User: Which surface of the target does this nanobody cover? The target is a VOC domain-containing protein from Nocardia.

Target: MTTKPGDPVWVDLFTSDPEGAVAFYGGLFGWTADRAEEFGGYLTFRKDGKAVAGGMGKTEADADAPDQWTIYLSAADARATAAAAATHGGTVVVPAIDVGDLGTMVVLGDPGGAGVGVWQAGTFPGIETSAMVEGGRWRDHAGAPSWFELHTTEYEKALAFYRDVFGWADTFEMPGAPDFRYTTIHSTSPMLGGVMDAAVVDPAQRMSGWTVYSGAEDVDATVAKAVDLGGRVLHPAEDSPYGRMAVLADPTGARFCVGGDVPGS

Starting nanobody: QLQLVESGGGLVQPGGSLRLSCEASGFTVSLFITGWYRQAPGKQRELVAFIPLSWLTAYADSVKGRFTISRDNAKNTVYLQMNSLRPEDTAIYYCAAEKVRDRDYDDYWGKGTPVTVSS

In silico complex, binder last:
């Protein structure tokens, strides 16, 4: 897979309960976890031997940070990306951290206030599973992060930010309903994800920030299992033109999404 | 044959309520982007409410807080609950379903159901 500037390349969980997360995602998606003590106990989650996500326990210094999944976008020079963000309407939330020879990370806030990670790859290029492709099936991505989506009320400012700071060069605004704007990260498959104009969405239903969709062979069974494992349903499973979707929280409240094929379609 | 049939329109006093229904046949409504549009005499057709994703809803500014769009997949039907109706809501209301396929955009329209709000 050839990584382009600003591609989503990794996702990790910042959690108050890393052992609980291992149990939850292990039960839900069949993930195993490797712990790297040299990196403060950083977890690498694997599905069928392939790296799918990371995880890190919160410390006392992080007490105010929410338990959440963070999406990381590729950059050739994370420090330069952070500097550019500061002059393009963004903020630096976590300054550059070198992670051994694996790479360099930054966490930013975009103009809409969404948290987003930067990953400058060294020896670790990121996620080892495939992204969703046009015409593909969710069941071929069971238990794997496959689509990365930003919901923002600052649609035009966000697109300018990701273009100017992360180098998105080939975005495509999808045709659709007149007042519903959605831009995919790439104009050709794999598109990897997109940006949704949340300003038109009823505020009571609005999601905010980056979210990850993982595939499920059976969304209804996955939702039921998430509840049995101590998670919570934020939005029940429902059919859409793009699949059967649900929004969930893990036991510590970190939001994630699952997608599946529509039954009988 | 793909068909959308609206019902529930009529005459109502200001401040009243109506519930419009749009029953789809020949296709599964949850696989389309669905919504309600209206056209008052002498005016352009305008969007009222739609469901861009399975659980998200969106509304025109003029109806926010008064109208609610919903969908019942078992009945293959989209609804528009209209509360606190005003004379300016008088229009023919149309149900539409928009098929998204390989970046193509097709739409299907019902014949409309008239709503009159007058004292």
């Amino acid at each position: 897979m050839t990584t382009k500037p600003g591609d989503p390349v990794w996702v990790d969980l910042f959690t108050s309960d890393p052992e609980g997360a291992v149990a939850f995602y292990g039960g839900l998606f069949g993930w195993t976890a490797d712990r790297a003590e040299e990196f403060g106990g950083y977890l690498t989650f694997r599905k069928d031997g392939k790296a799918v996500a990371g995880g890190m326990g919160k410390t006392e210094a992080d007490a105010d940070a929410p338990d959440q999944w963070t999406i990381y976008l590729s950059a050739a020079d994370a420090r330069a990306t952070a500097a550019a963000a500061a002059t393009h309407g963004g903020t630096v939330v976590v300054p550059a951290i070198d992670v051994g020879d694996l790479g360099t990370m930054v966490v930013l806030g975009d103009p809409g206030g969404a948290g987003v990670g930067v990953w400058q790859a060294g020896t670790f290029p990121g996620i080892e599973t495939s992204a969703m492709v046009e015409g593909g099936r969710w069941r071929d991505h069971a238990g794997a992060p496959s689509w990365f989506e930003l919901h923002t009320t600052e649609y035009e400012k966000a697109l300018a930010f990701y273009r100017d700071v992360f180098g998105w060069a080939d975005t495509f605004e999808m045709p659709g309903a007149p007042d519903f704007r959605y831009t995919t990260i790439h104009s050709t498959s794999p598109m990897l994800g997109g940006v949704m104009d949340a300003a038109v969405v009823d505020p009571a239903q609005r999601m905010s920030g980056w979210t990850v969709y993982s595939g499920a062979e059976d969304v209804d069974a996955t939702v039921a299992k998430a509840v049995d494992l101590g998670g919570r349903v934020l939005h029940p499973a429902e059919d859409s033109p793009y699949g059967r979707m649900a929004v969930l929280a893990d036991p510590t409240g970190a939001r994630f999404c699952v997608g599946g094929d529509v039954p009988g379609s | 044959q793909l068909q959308l049939v609206e019902s529930g329109g009529g005459l109502v006093q200001p401040g009243g309520s109506l519930r419009l229904s749009c029953e789809a046949s020949g296709f599964t409504v949850s696989l389309f982007i669905t919504g309600w549009y209206r056209q008052a005499p002498g005016k352009q057709r305008e969007l009222v409410a739609f469901i861009p994703l399975s659980w998200l809803t969106a509304y025109a500014d003029s109806v926010k807080g008064r109208f609610t769009i919903s969908r019942d997949n078992a009945k293959n039907t989209v609804y528009l609950q209209m509360n606190s109706l005003r004379p300016e809501d008088t229009a023919i209301y149309y149900c539409a379903a928009e098929k998204v396929r390989d970046r193509d955009y097709d739409d299907y329209w019902g014949k409309g159901t008239p709503v009159t709000v007058s004292s």

Model: It covers a patch of loops and strands: the target loop from F172 to F180, the stretch from M196 to Q205, and the region from H235 to V247, reaching out to E134 and V262. The nanobody's CDR2 supplies much of the contact.

Numbering runs sequentially along each chain, with no antibody scheme, so every residue numbered above 119 is the target's. All structures and binding effects here come from computer models, without measurement. Each trial mutates the best design so far, the incumbent, and is compared with it.

User: Does S54R+V100T hurt or help binding?

Model: It is predicted to hurt. Binder S54 sits against target E238 and S240, while V100 only grazes Y242. The variant cannot be placed reliably, so its contacts are unknown. Arginine may be too bulky despite the nearby glutamate, but neither mutation is isolated. The starting design stays.

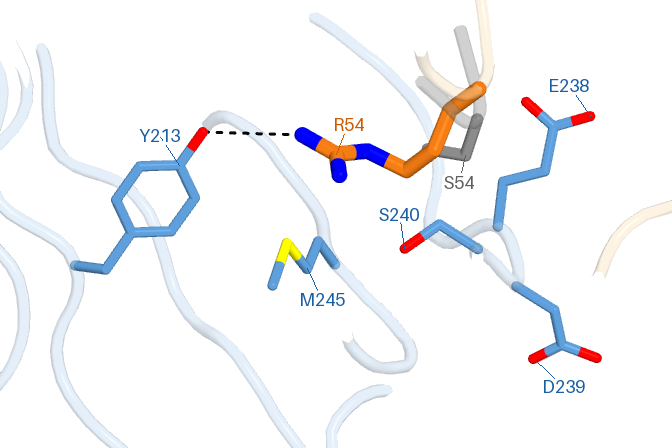
S54R is shown with target Y213, E238, D239, S240 and M245, with the old side chain gray, the new one orange and target residues blue. The close-ups each come from a single predicted structure, whose polar contacts are dashed; only those that persist from model to model count as bonds in the text.

User: How does T57D change affinity?

Model: It probably lowers it, according to the prediction. Binder T57 hydrogen-bonds to target Q205 and pairs backbone to backbone with D202. No dependable arrangement emerges for the variant, though a carboxylate beside D202 would plausibly be repelled. T57 is kept.

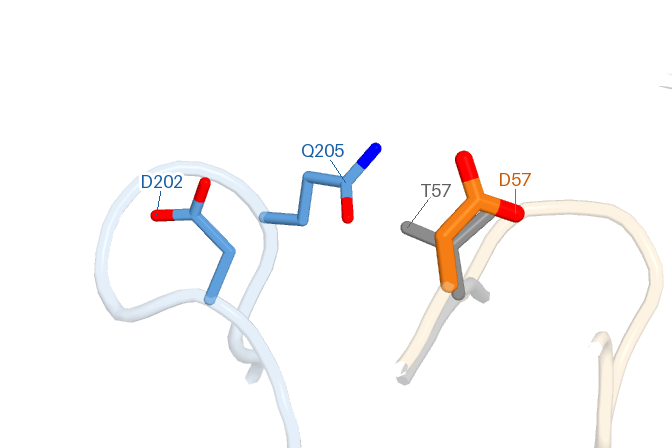
T57D is shown with target D202 and Q205.

User: What happens when the binder carries L31I+I33Y+W55A+R103T?

Model: Predicted binding deteriorates. In the incumbent, L31 touches target V262 and I33 brushes P241 and Y242. Binder W55 lies against H235 and V247, and R103 forms a salt bridge with E134. Losing the large ring and the positive charge could both be costly, but the variant's placement is uncertain and the blame cannot be divided. None is kept.

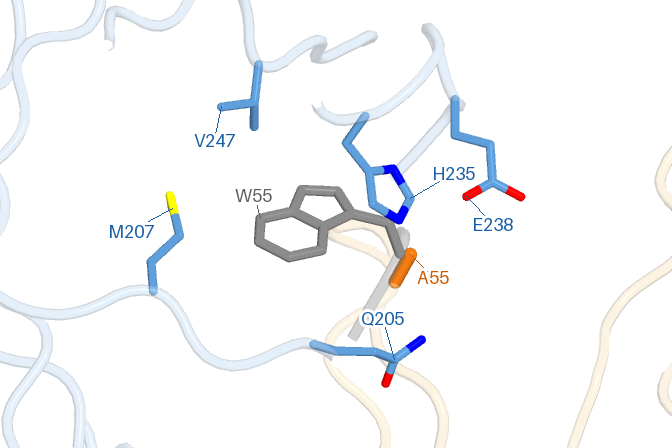
W55A, with the variant laid onto the earlier design's pose, is shown with target Q205, M207, H235, E238 and V247.

User: I only have budget for variants that improve binding. Does L53Y qualify?

Model: It qualifies; predicted binding goes up. Leucine at this CDR2 position contacts target Y242. Tyrosine keeps that contact, reaches F180, Y182 and M196, and hydrogen-bonds to E149. A ring tipped with a hydroxyl seems to suit this largely hydrophobic pocket with its polar partner. L53Y joins the incumbent.

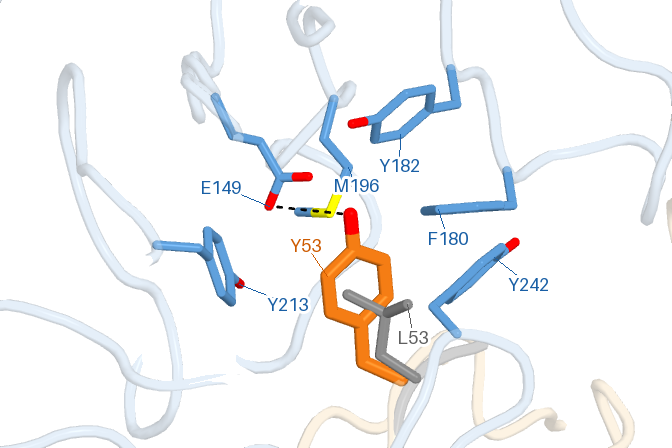
L53Y is shown with target E149, F180, Y182, M196 and Y242.

User: Does D102E leave binding intact?

Model: Yes, predicted binding is essentially untouched. Binder D102, in CDR3, lies near the equally negative target E134. The longer glutamate makes contact with E134 but keeps the charge conflict, and binder Y53 loses its snug fit against E149. The incumbent stands.

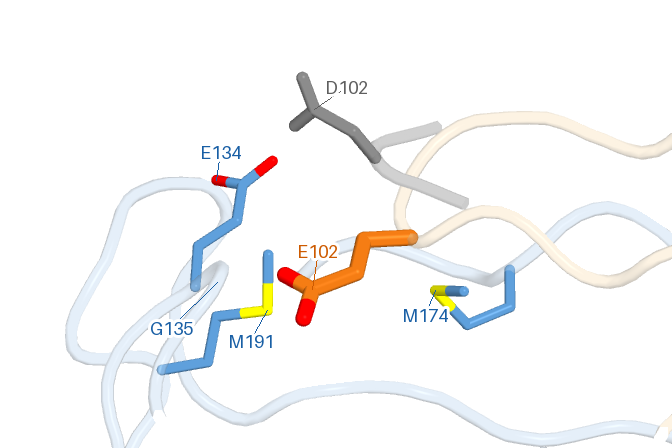
D102E is shown with target E134, G135, M174 and M191.

User: Say whether T28R+D102E hurts or helps.

Model: It helps, in the prediction. Binder T28, in CDR1, has no lasting contact, whereas arginine reaches the backbone of target P263 with a hydrogen bond. E102 still sits against E134 and now also hydrogen-bonds to the G135 backbone. Since D102E alone is neutral, T28R appears to make the difference, by itself or together with E102. Both are carried forward.

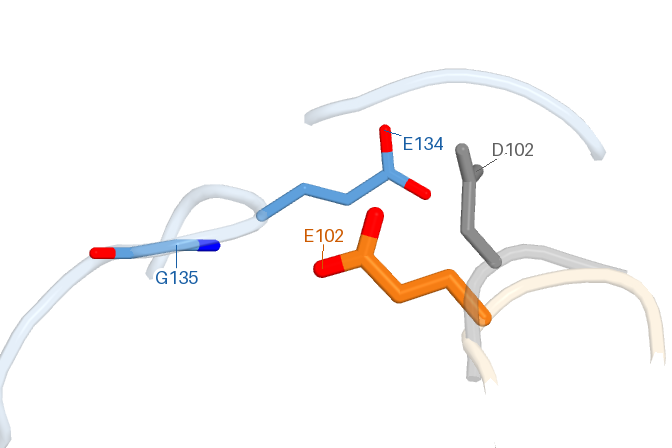
D102E is shown with target E134 and G135.

User: How does P52L+S54N change affinity?

Model: It is expected to lower it. Binder P52 rests on target F180, while leucine meets S240, P241 and Y242 instead. N54 adds hydrogen bonds to E238 and Q205, but binder Y53 loses its bond to E149 and its contacts with M196 and Y242. CDR2 seems to shift, and the new contacts apparently fail to compensate. Both mutations are dropped.

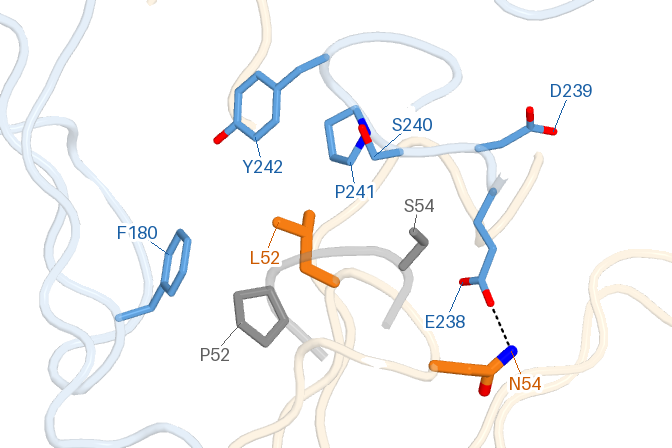
P52L+S54N is shown with target F180 and E238 through Y242.

User: What happens to binding with P52V+E98Y?

Model: Modelled binding stays about level. Binder V52 keeps target F180 and adds P241 and Y242. In CDR3, Y98 trades a hydrogen bond to the A177 backbone for contact with A177 and P178. Binder Y53 again leaves E149, M196 and Y242, settling against E238 and S240. Gains and losses may cancel, and the incumbent is unchanged.

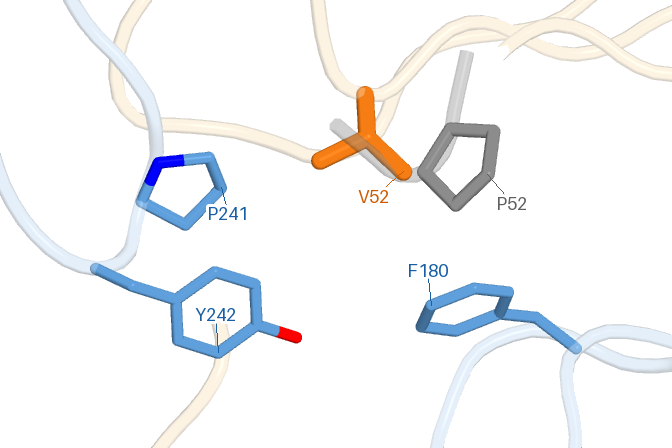
P52V is shown with target F180, P241 and Y242.

User: Does L31F+F32Y qualify for my budget?

Model: It doesn't; predicted binding falls sharply. Binder L31 leans on target V262, and F32 just skims P241. Both mutations enlarge CDR1 side chains, which might crowd the interface or distort the loop, but there is no trustworthy model of the complex to show it. Neither is kept.

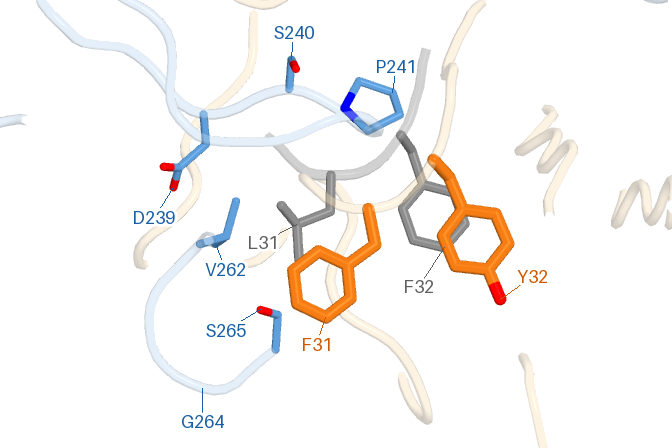
L31F+F32Y is shown with target D239, S240, P241, V262, G264 and S265.

User: Does R28H+S30W+R101Y+E102Q leave binding intact?

Model: No, it is predicted to impair binding severely. In the incumbent, R28 and E102 hydrogen-bond to the target backbone at P263 and G135, S30 sits against D239, and R101 grazes M174. The variant has no reliable placement. A shorter reach at 28 or extra bulk at 30 could matter, but the cause is unresolved. The incumbent stays.

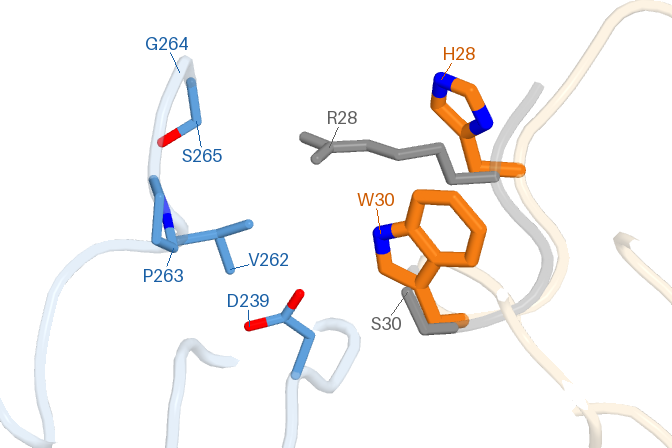
S30W+R28H is shown with target D239 and V262 through S265.

User: Does Y53T hurt or help?

Model: It hurts predicted binding. Binder Y53 bonds to target E149 and nestles against M196 and Y242, while threonine holds no consistent contact. With the loop as it is here, threonine is probably too short to reach them. Y53 is retained.

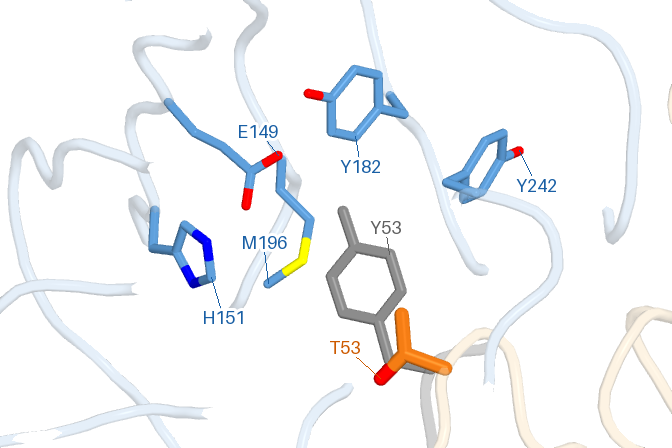
Y53T is shown with target E149, H151, Y182, M196 and Y242.

User: How does P52V+Y53T+E98Y+K99E change affinity?

Model: It is predicted to raise it. Binder T53 gives up the tyrosine's pocket and lies against target E238 and S240. V52 leaves F180 and only skims D239 through Y242, Y98 covers A177 and P178, and position 99 has no stable contact before or after. Elsewhere, binder I33 gains F180, F50 gains D179, and the S54 backbone bonds to E238, although S30 loses D239 and W55 loses its bond to Q205.

On this same incumbent, Y53T alone is harmful and P52V+E98Y is neutral. That pair already draws Y53 out of its pocket, so threonine may fit the shifted loop better. K99E is never isolated and could also contribute. All four enter the incumbent.

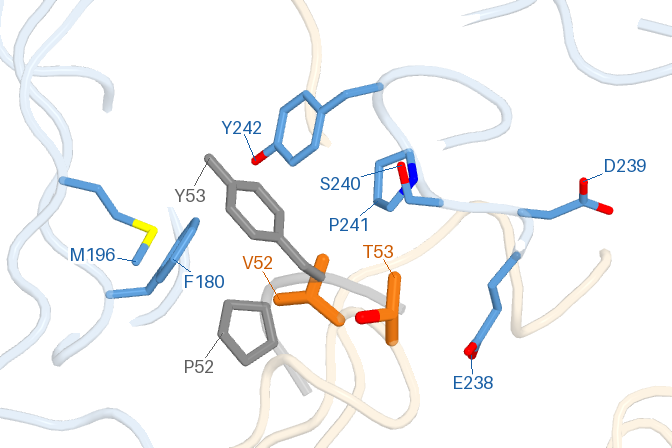
Y53T+P52V is shown with target F180, M196 and E238 through Y242.

User: What happens when the binder carries I33F+E102D?

Model: Computed binding deteriorates. Binder I33 contacts target A177 and F180; phenylalanine keeps F180 but swaps A177 for P241 and Y242. The shorter D102 loses the G135 hydrogen bond. Binder T57 also loses its backbone pairing with D202, while F50 parts from D179 and W55 from M245. The larger ring may nudge CDR2 aside, though either mutation could be responsible. Both are dropped.

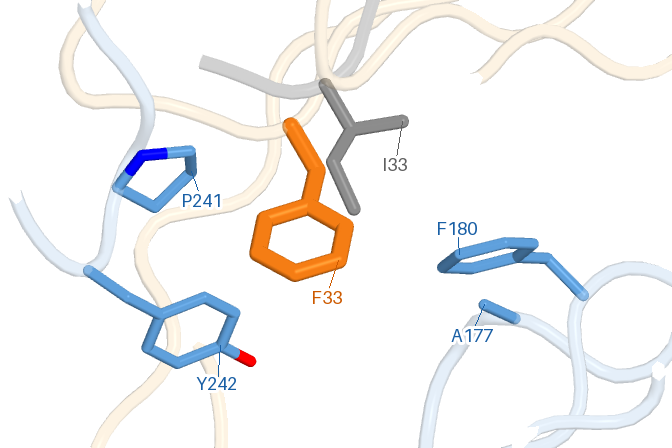
I33F is shown with target A177, F180, P241 and Y242.

User: Does R28M+R103Y earn a place in the budget?

Model: It doesn't; predicted binding goes down. Binder R28 by now only brushes the target's tail, V262 through S265, and methionine finds no steady partner. Y103 lies against F172 and M191 but forfeits arginine's salt bridge to E134 and hydrogen bond to the S187 backbone. That loss is the likelier cause, though it is not tested alone. The incumbent holds.

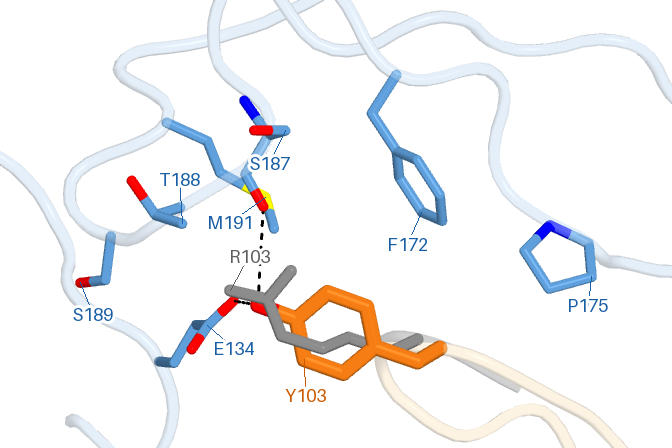
R103Y is shown with target E134, F172, S187 and M191.

User: Which design is best overall?

Model: The one carrying T28R+P52V+Y53T+E98Y+K99E+D102E. It is predicted to bind far better than the start, with moderate confidence in the modelled interface.

Final nanobody: QLQLVESGGGLVQPGGSLRLSCEASGFRVSLFITGWYRQAPGKQRELVAFIVTSWLTAYADSVKGRFTISRDNAKNTVYLQMNSLRPEDTAIYYCAAYEVRERDYDDYWGKGTPVTVSS

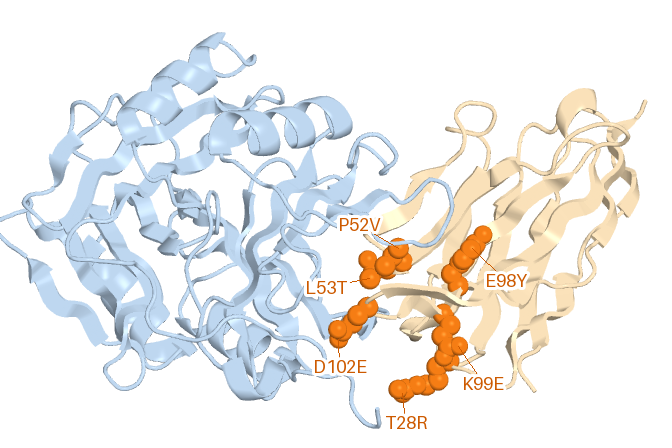
The whole final complex is shown with the target pale blue, the binder pale orange and side chains that differ from the start as orange spheres.

User: What does this target want from a binder?

Model: The predictions favor a hydrophobic center built mostly from CDR2: binder I33, F50 and L56 around target F180, and W55 against H235, M245 and V247. Small polar residues supply hydrogen bonds, S54 to E238 and T57 through its backbone to D202. Binder arginines 71 and 103 pair with the acidic E238 and E134. At the edges, L31 meets V262, Y98 covers A177 and P178, and E102 is long enough to reach G135.

Binder position 53 depends on its company: tyrosine is favored in the original loop, and threonine only alongside V52, Y98 and E99. The predictions argue against aspartate at 57. Less directly, since these mutations come in groups, they disfavor extra bulk at 30 through 33 or at 54, and replacing W55 or R103.